# Fitting a minibinder to a Sporomusa DGC domain

The surface this binder covers lies on a DGC domain-containing protein from Sporomusa, where two loops sit beside several helices. The binder is a helical chain of 81 residues.

Target: MDKKIPVIIPCCGIDSVYGLMTQEIALKVKEEVNKQAKMLGLACLVNGETETVQTIANTPCIVINGCSKECATNIVDIMGGDIDIEYIIDRLVAGVDTASLGTIVRLSESGERQVCEIASKIIADLKLAEKGGEK

Starting binder: GSIILEFLEKIYSLVKDKEGAEAVKEQLDKLYNAIKEEEKKGPLSEKEEKRAKERIKNSPAVLFFKKHGLLEIFMRFLNAN

This is the structural model for those sequences.
């Protein structure tokens, strides 16, 4: 059986810097993990497009939520996806002052550093899961 | 004005009379005001505007648009620009 390539699903919330961070993290993770990896947005999931629904049902879903409301997780669950790993950004940066991360529209230098650090953690997690699956 | 602010104003017109729109209006207001504040420092780049449009398209706010049968129209507006 061929190993399945993960799909990356950011929440992209528009009302906080954490939503911005989910989008930026997902893009960095996609660029580094595998050219065949997919990044899916919530519109295609909510619209129920056939290819999207088939993808989340047959592929490990890596969900990146901005906050503890877990909107992306809930949508993937409702649409029948199999969530492999969930990340919650505001928890991962809980010790950091929100204003220091930037604005809803533009990350600060500190926000960019957090994005890079979290993306690196996710990439490392996915690479370990890939090797662990072979053993 | 910026293209993204004009786009948000069109979105406001789609949701203004819908029942239960208060939460999505608040989210859109926060984004609108944040963009206005950032543009005082200088215009958003083409990359930043594209990222913001993709973010709006793929945000949890789309649940409201789906509930009210507005999602297809909303996505056409986003994709037309």
């Amino acid at each position: 059986m061929d190993k399945k390539i993960p799909v990356i699903i950011p929440c992209c919330g528009i009302d906080s810097v954490y939503g911005l961070m989910t989008q930026e993290i997902a893009l960095k993770v996609k660029e580094e993990v595998n050219k065949q990896a997919k990044m899916l947005g919530l519109a295609c999931l909510v619209n129920g497009e056939t290819e999207t629904v088939q993808t989340i049902a047959n592929t490990p879903c890596i969900v990146i939520n901005g906050c503890s409301k877990e909107c992306a997780t809930n949508i993937v669950d409702i649409m029948g996806g199999d969530i492999d790993i969930e990340y919650i950004i505001d928890r991962l940066v809980a010790g950091v002052d929100t204003a220091s991360l930037g604005t809803i529209v533009r990350l600060s230098e500190s926000g960019e550093r957090q994005v890079c650090e979290i993306a690196s953690k996710i990439i490392a997690d996915l690479k370990l899961a890939e090797k662990g699956g072979e053993k | 004005g910026s293209i993204i602010l004009e786009f948000l104003e069109k979105i406001y017109s789609l949701v203004k009379d819908k029942e239960g729109a208060e939460a999505v209006k608040e989210q859109l207001d926060k984004l609108y005001n944040a963009i206005k504040e950032e543009e005082k420092k200088g215009p958003l780049s083409e990359k930043e505007e594209k990222r913001a449009k993709e973010r709006i398209k793929n945000s949890p706010a789309v649940l409201f648009f789906k509930k009210h049968g507005l999602l297809e129209i909303f996505m056409r507006f986003l994709n037309a620009n």

All structures and effects on binding described here are computed, not measured. Each round edits the best design so far and is compared with it.

## Helices 2 and 3 and the target's loops

Round 1 makes the edits K30E and R55M, and the thing to know about them is that they greatly weaken the predicted interaction. In helix 3, the binder's R55 hydrogen-bonds to the backbone of target G13, S16 and I104. Methionine still lies against target I14 and L20 but cannot make those bonds, a plausible cause of the loss. Binder position 30 only grazes target D15 and I104 either way.

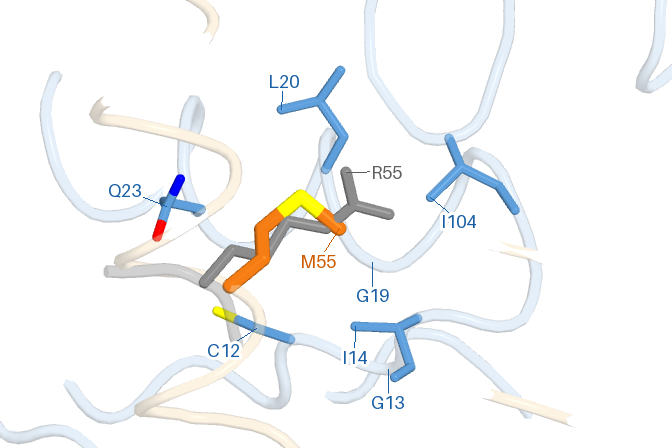
R55M near target G13, I14, L20 and I104, with the old side chain gray, the new one orange and target residues blue. Dashes in these pictures mark polar contacts in a single prediction; a bond that most other predictions lack is treated as absent in the text.

In round 2, the K30M and E38F variant is predicted to bind far worse. The binder's M30 gains contact with target D15 and I104. Further along helix 2, however, phenylalanine gives up E38's hydrogen bond to target T103 and salt bridge with R106. Nonpolar contact appears to be a poor substitute.

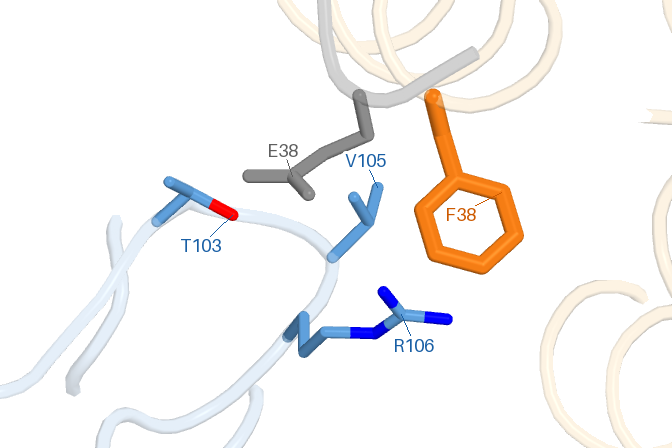
E38F beside target T103, V105 and R106.

Round 3 tries P43E and S59L in the binder's loops, and predicted affinity is diminished. Position 43 stays at the fringe of target R106. Leucine at 59 reaches target I14, but the binder's R55 loses its bond to the S16 backbone, so the larger side chain may disturb its neighbors.

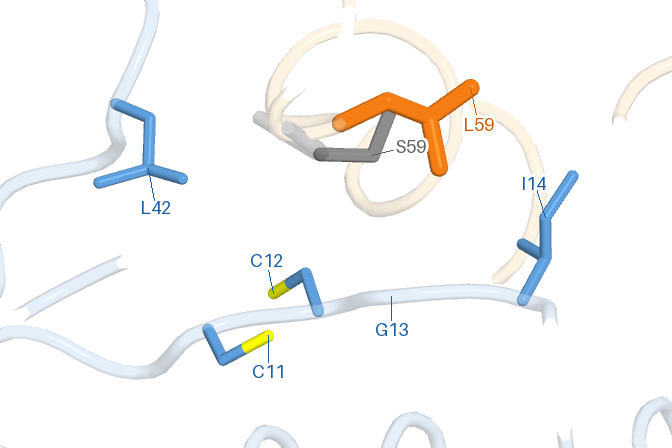
S59L near target C12, I14 and L42.

## Helices 2 to 4 across the binding face

Consider K57E and L63M in round 4. Predicted affinity is about the same. Binder position 57 hardly meets target A43 with either charge, while methionine at 63 takes over leucine's nonpolar contacts with target V46 and I75. The starting design stays in place.

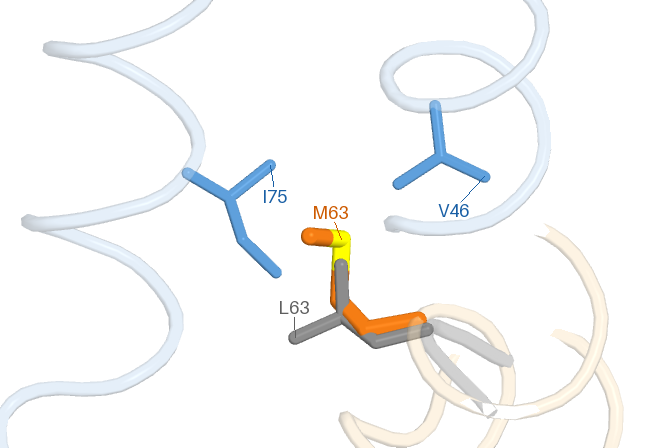
L63M beside target V46 and I75.

With R51F and R55V installed in round 5, the design is expected to be an inferior binder. F51 touches target L20 and E24 but forfeits arginine's salt bridge with E24. The short, nonpolar V55 reaches target I14 and G19 without R55's hydrogen bonds. Either loss could be responsible.

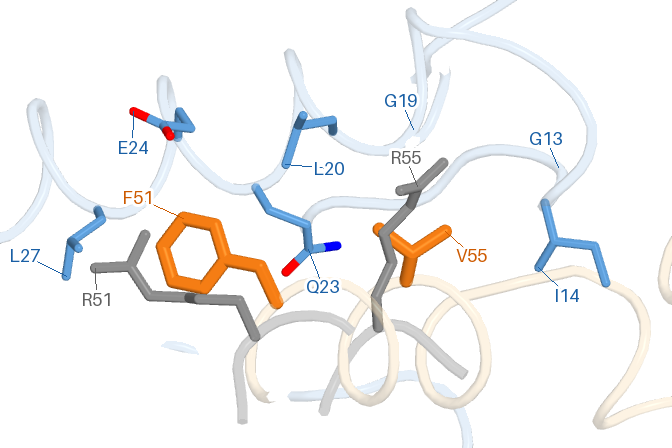
R55V and R51F near target I14, L20, Q23 and E24.

Modelling A34R and K57E in round 6 suggests far poorer binding, and the binder cannot be placed reliably. Because K57E was tolerated in round 4, suspicion falls on A34R. The binder's small A34 rests against target I104, where a long, charged arginine may not fit.

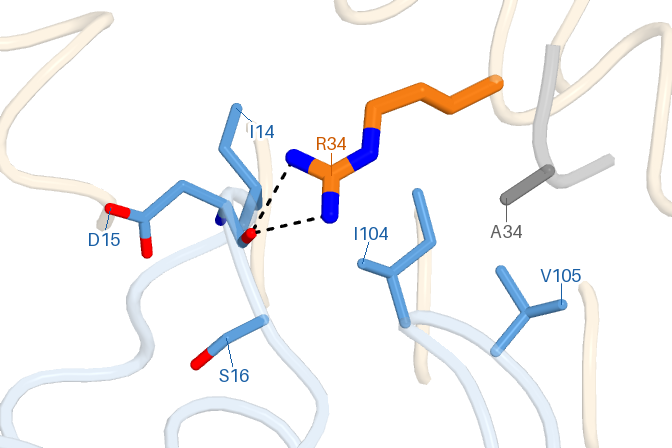
A34R near target I14, I104 and V105.

Round 7 brings E54R and K57Y, which strengthen the predicted interaction. The binder's Y57 now rests against target A43, and their backbones share a hydrogen bond. Binder N58 gains a backbone bond with target C12, while R54, like E54, only brushes target Q23. Tyrosine may help seat the end of helix 3, though neither edit is tested alone. Both are carried forward.

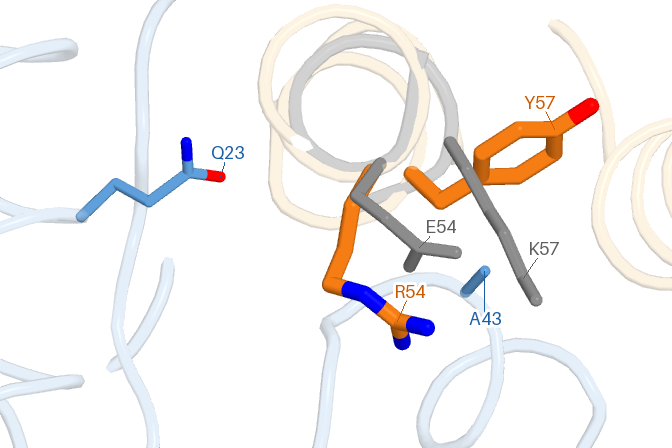
K57Y and E54R near target A43 and Q23.

In round 8, the L31S and Y57F variant is predicted to bind far worse, with no trustworthy model of the complex. Serine removes the greasy binder side chain that covered target I14. Phenylalanine removes only a hydroxyl from the binder residue beside target A43. The first seems the harsher change, but the round cannot separate them.

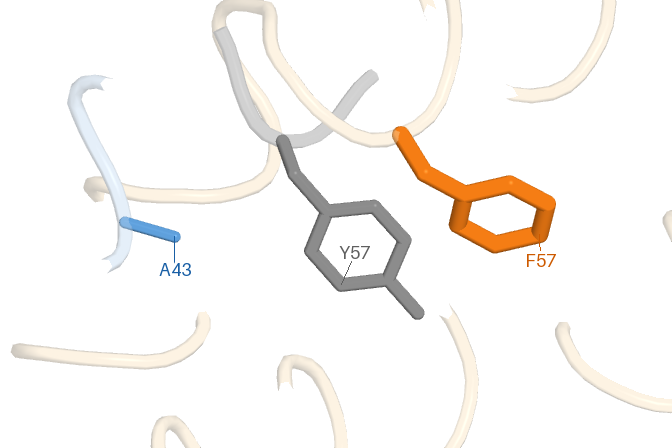
Y57F near target A43, with the variant laid onto the earlier design's pose.

Round 9 tries L31M and R51H, and predicted affinity is sharply diminished. Again the binder's position is uncertain, so new contacts cannot be read. Methionine is more flexible than the leucine that met target I14, and histidine, short and mostly neutral, is unlikely to reproduce R51's salt bridge with target E24.

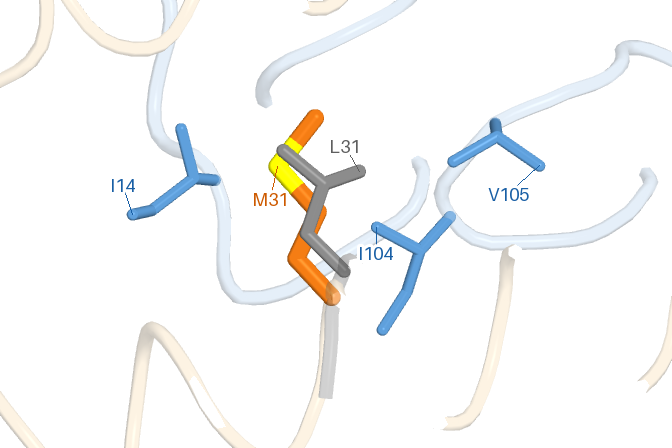
L31M near target I14, I104 and V105.

Consider N58D and L63K in round 10. Predicted affinity is greatly lowered. The binder's N58 lay against target C12 with a bond between their backbones, whereas D58 only skims it. K63 loses leucine's contact with target I75 and scarcely reaches V46. Placing charges against these uncharged surfaces may be costly, and binder L31 also comes away from target I14.

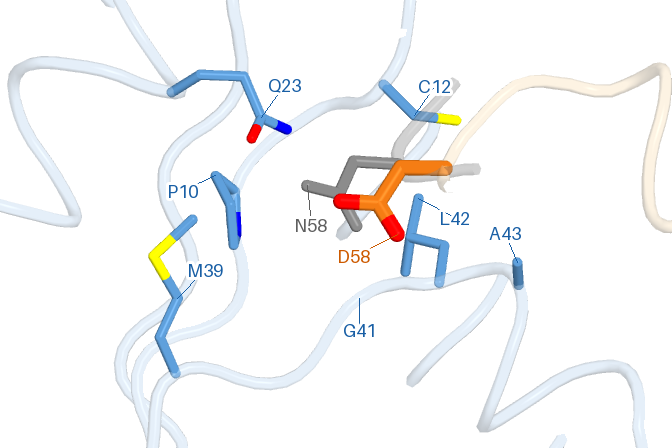
N58D among target C12, Q23, G41 and A43.

## The surroundings of target I14 and R106

With G42E and A61L installed in round 11, the design is expected to be a superior binder. E42, in the loop after helix 2, forms a hydrogen bond involving backbone with target R106, and its negative charge may suit that arginine. In helix 4, L61 reaches target I14, which alanine did not steadily touch, adding nonpolar cover. Either edit could supply the gain, and both join the best design so far.

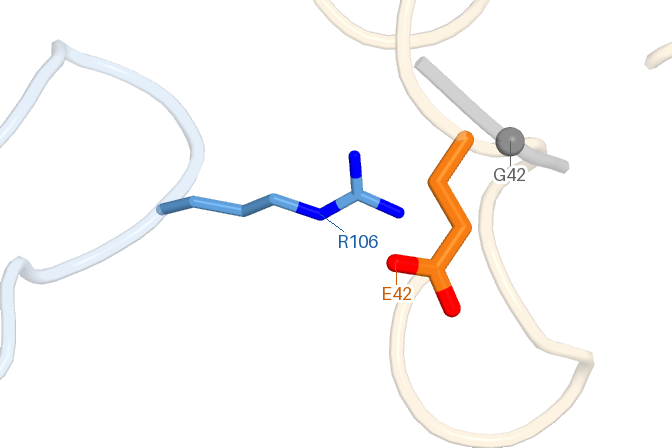
G42E beside target R106.

Modelling A23E and Q27A in round 12 suggests poorer binding. Binder position 23 has no lasting target contact before or after, and A27 still touches target I14 while adding D15. The contacts do not explain this result.

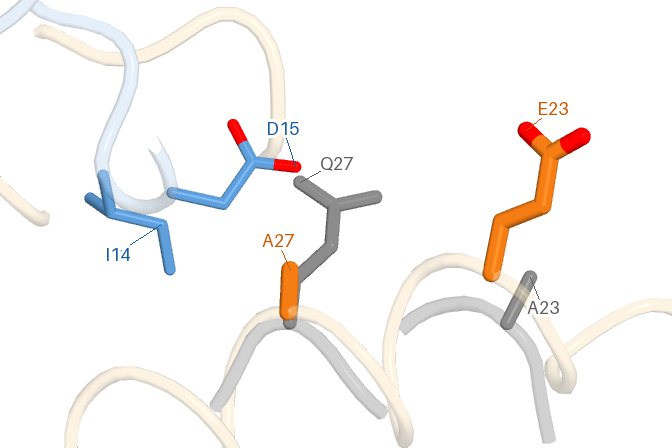
Q27A and A23E near target I14 and D15.

Round 13 makes the edits E38K and E42Y, which greatly weaken the predicted interaction. The binder's K38 puts a positive charge near target R106, replacing a salt bridge and the hydrogen bond to target T103. Y42 keeps the backbone bond to R106 but has no charge. Together with round 2, this suggests that the site prefers an acidic partner.

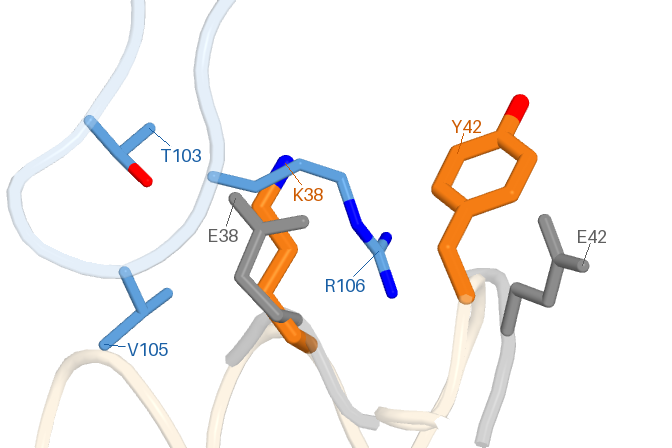
E38K and E42Y near target T103, V105 and R106.

## Helices 2 to 5 and the target's helices

In round 14, the L28W and S59F variant is predicted to bind far worse. W28 loses leucine's slight contact with target I14, while F59 reaches target L42 and I75. Binder L31 leaves target I14, and binder R51 loses its hold on target Q23 and L27. As with S59L, added bulk may displace established contacts.

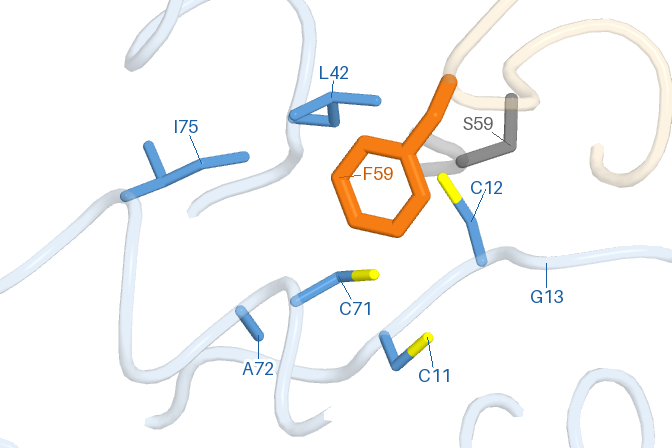
S59F among target C12, L42, C71 and I75.

Round 15 tries R55Y and V62W, and predicted affinity is sharply diminished. Y55 touches much of the target surface around I14 and L20 and bonds to the S16 backbone, but arginine's bonds to G13 and I104 are gone. W62 keeps valine's contacts with target L42, A43 and V46 and adds I75. The extra contact does not pay, perhaps because the rings shift the binder: its L31 again leaves target I14.

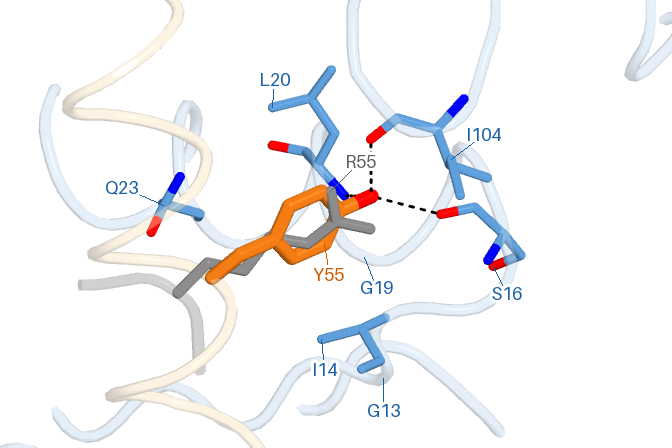
R55Y among target G13, I14, S16, L20 and I104.

Consider L63K and M75F in round 16. Predicted affinity is essentially unchanged, and neither edit is kept. The binder's K63 touches target I75 as leucine did, probably through its hydrocarbon stem. In helix 5, F75 keeps methionine's contacts with target A43 and N47 and adds C44. The tolerance of lysine here points toward N58D as the problem in round 10, although the surrounding edits differ.

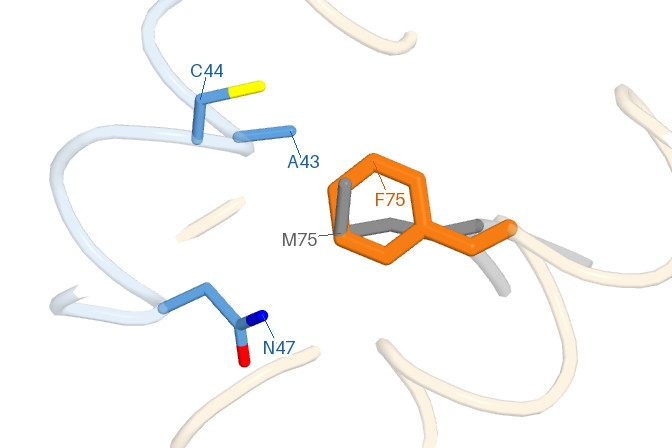
M75F beside target A43, C44 and N47.

## The whole interface

The best design overall comes from round 11 and carries G42E, E54R, K57Y and A61L. It is predicted to bind far better than the start, with a confidently modelled interface.

Final binder: GSIILEFLEKIYSLVKDKEGAEAVKEQLDKLYNAIKEEEKKEPLSEKEEKRAKRRIYNSPLVLFFKKHGLLEIFMRFLNAN

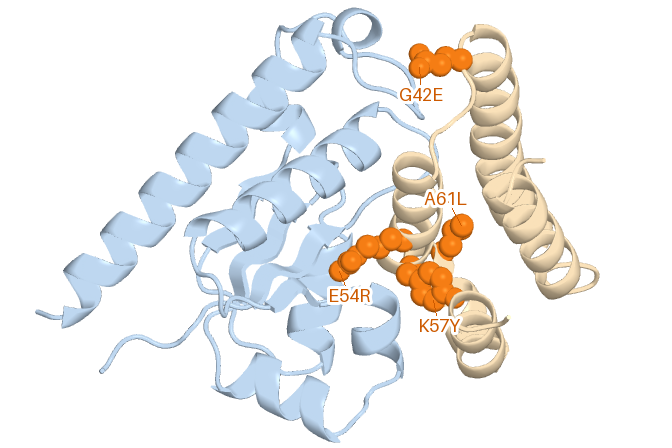
The final complex, with the target pale blue, the binder pale orange and side chains that differ from the start as orange spheres.

Because the edits come in pairs, preferences at single positions are inferences. The predictions favor arginine at binder position 55, bonding to the target's loop backbones, and at 51, pairing with target E24. They favor acidic binder residues around target R106, above all E38, accompanied by E42 and E48. Target I14 is best covered by binder leucines at 31 and 61, and target I104 by a small residue at 34. Binder Y57 and N58 suit the backbone around target A43 and C12, while binder positions 63 and 75 appear more forgiving.

The predictions disfavor a positive charge facing target R106, aspartate at binder position 58, bulk at 34 or 59, and trading the binder's charged anchors for larger nonpolar contacts.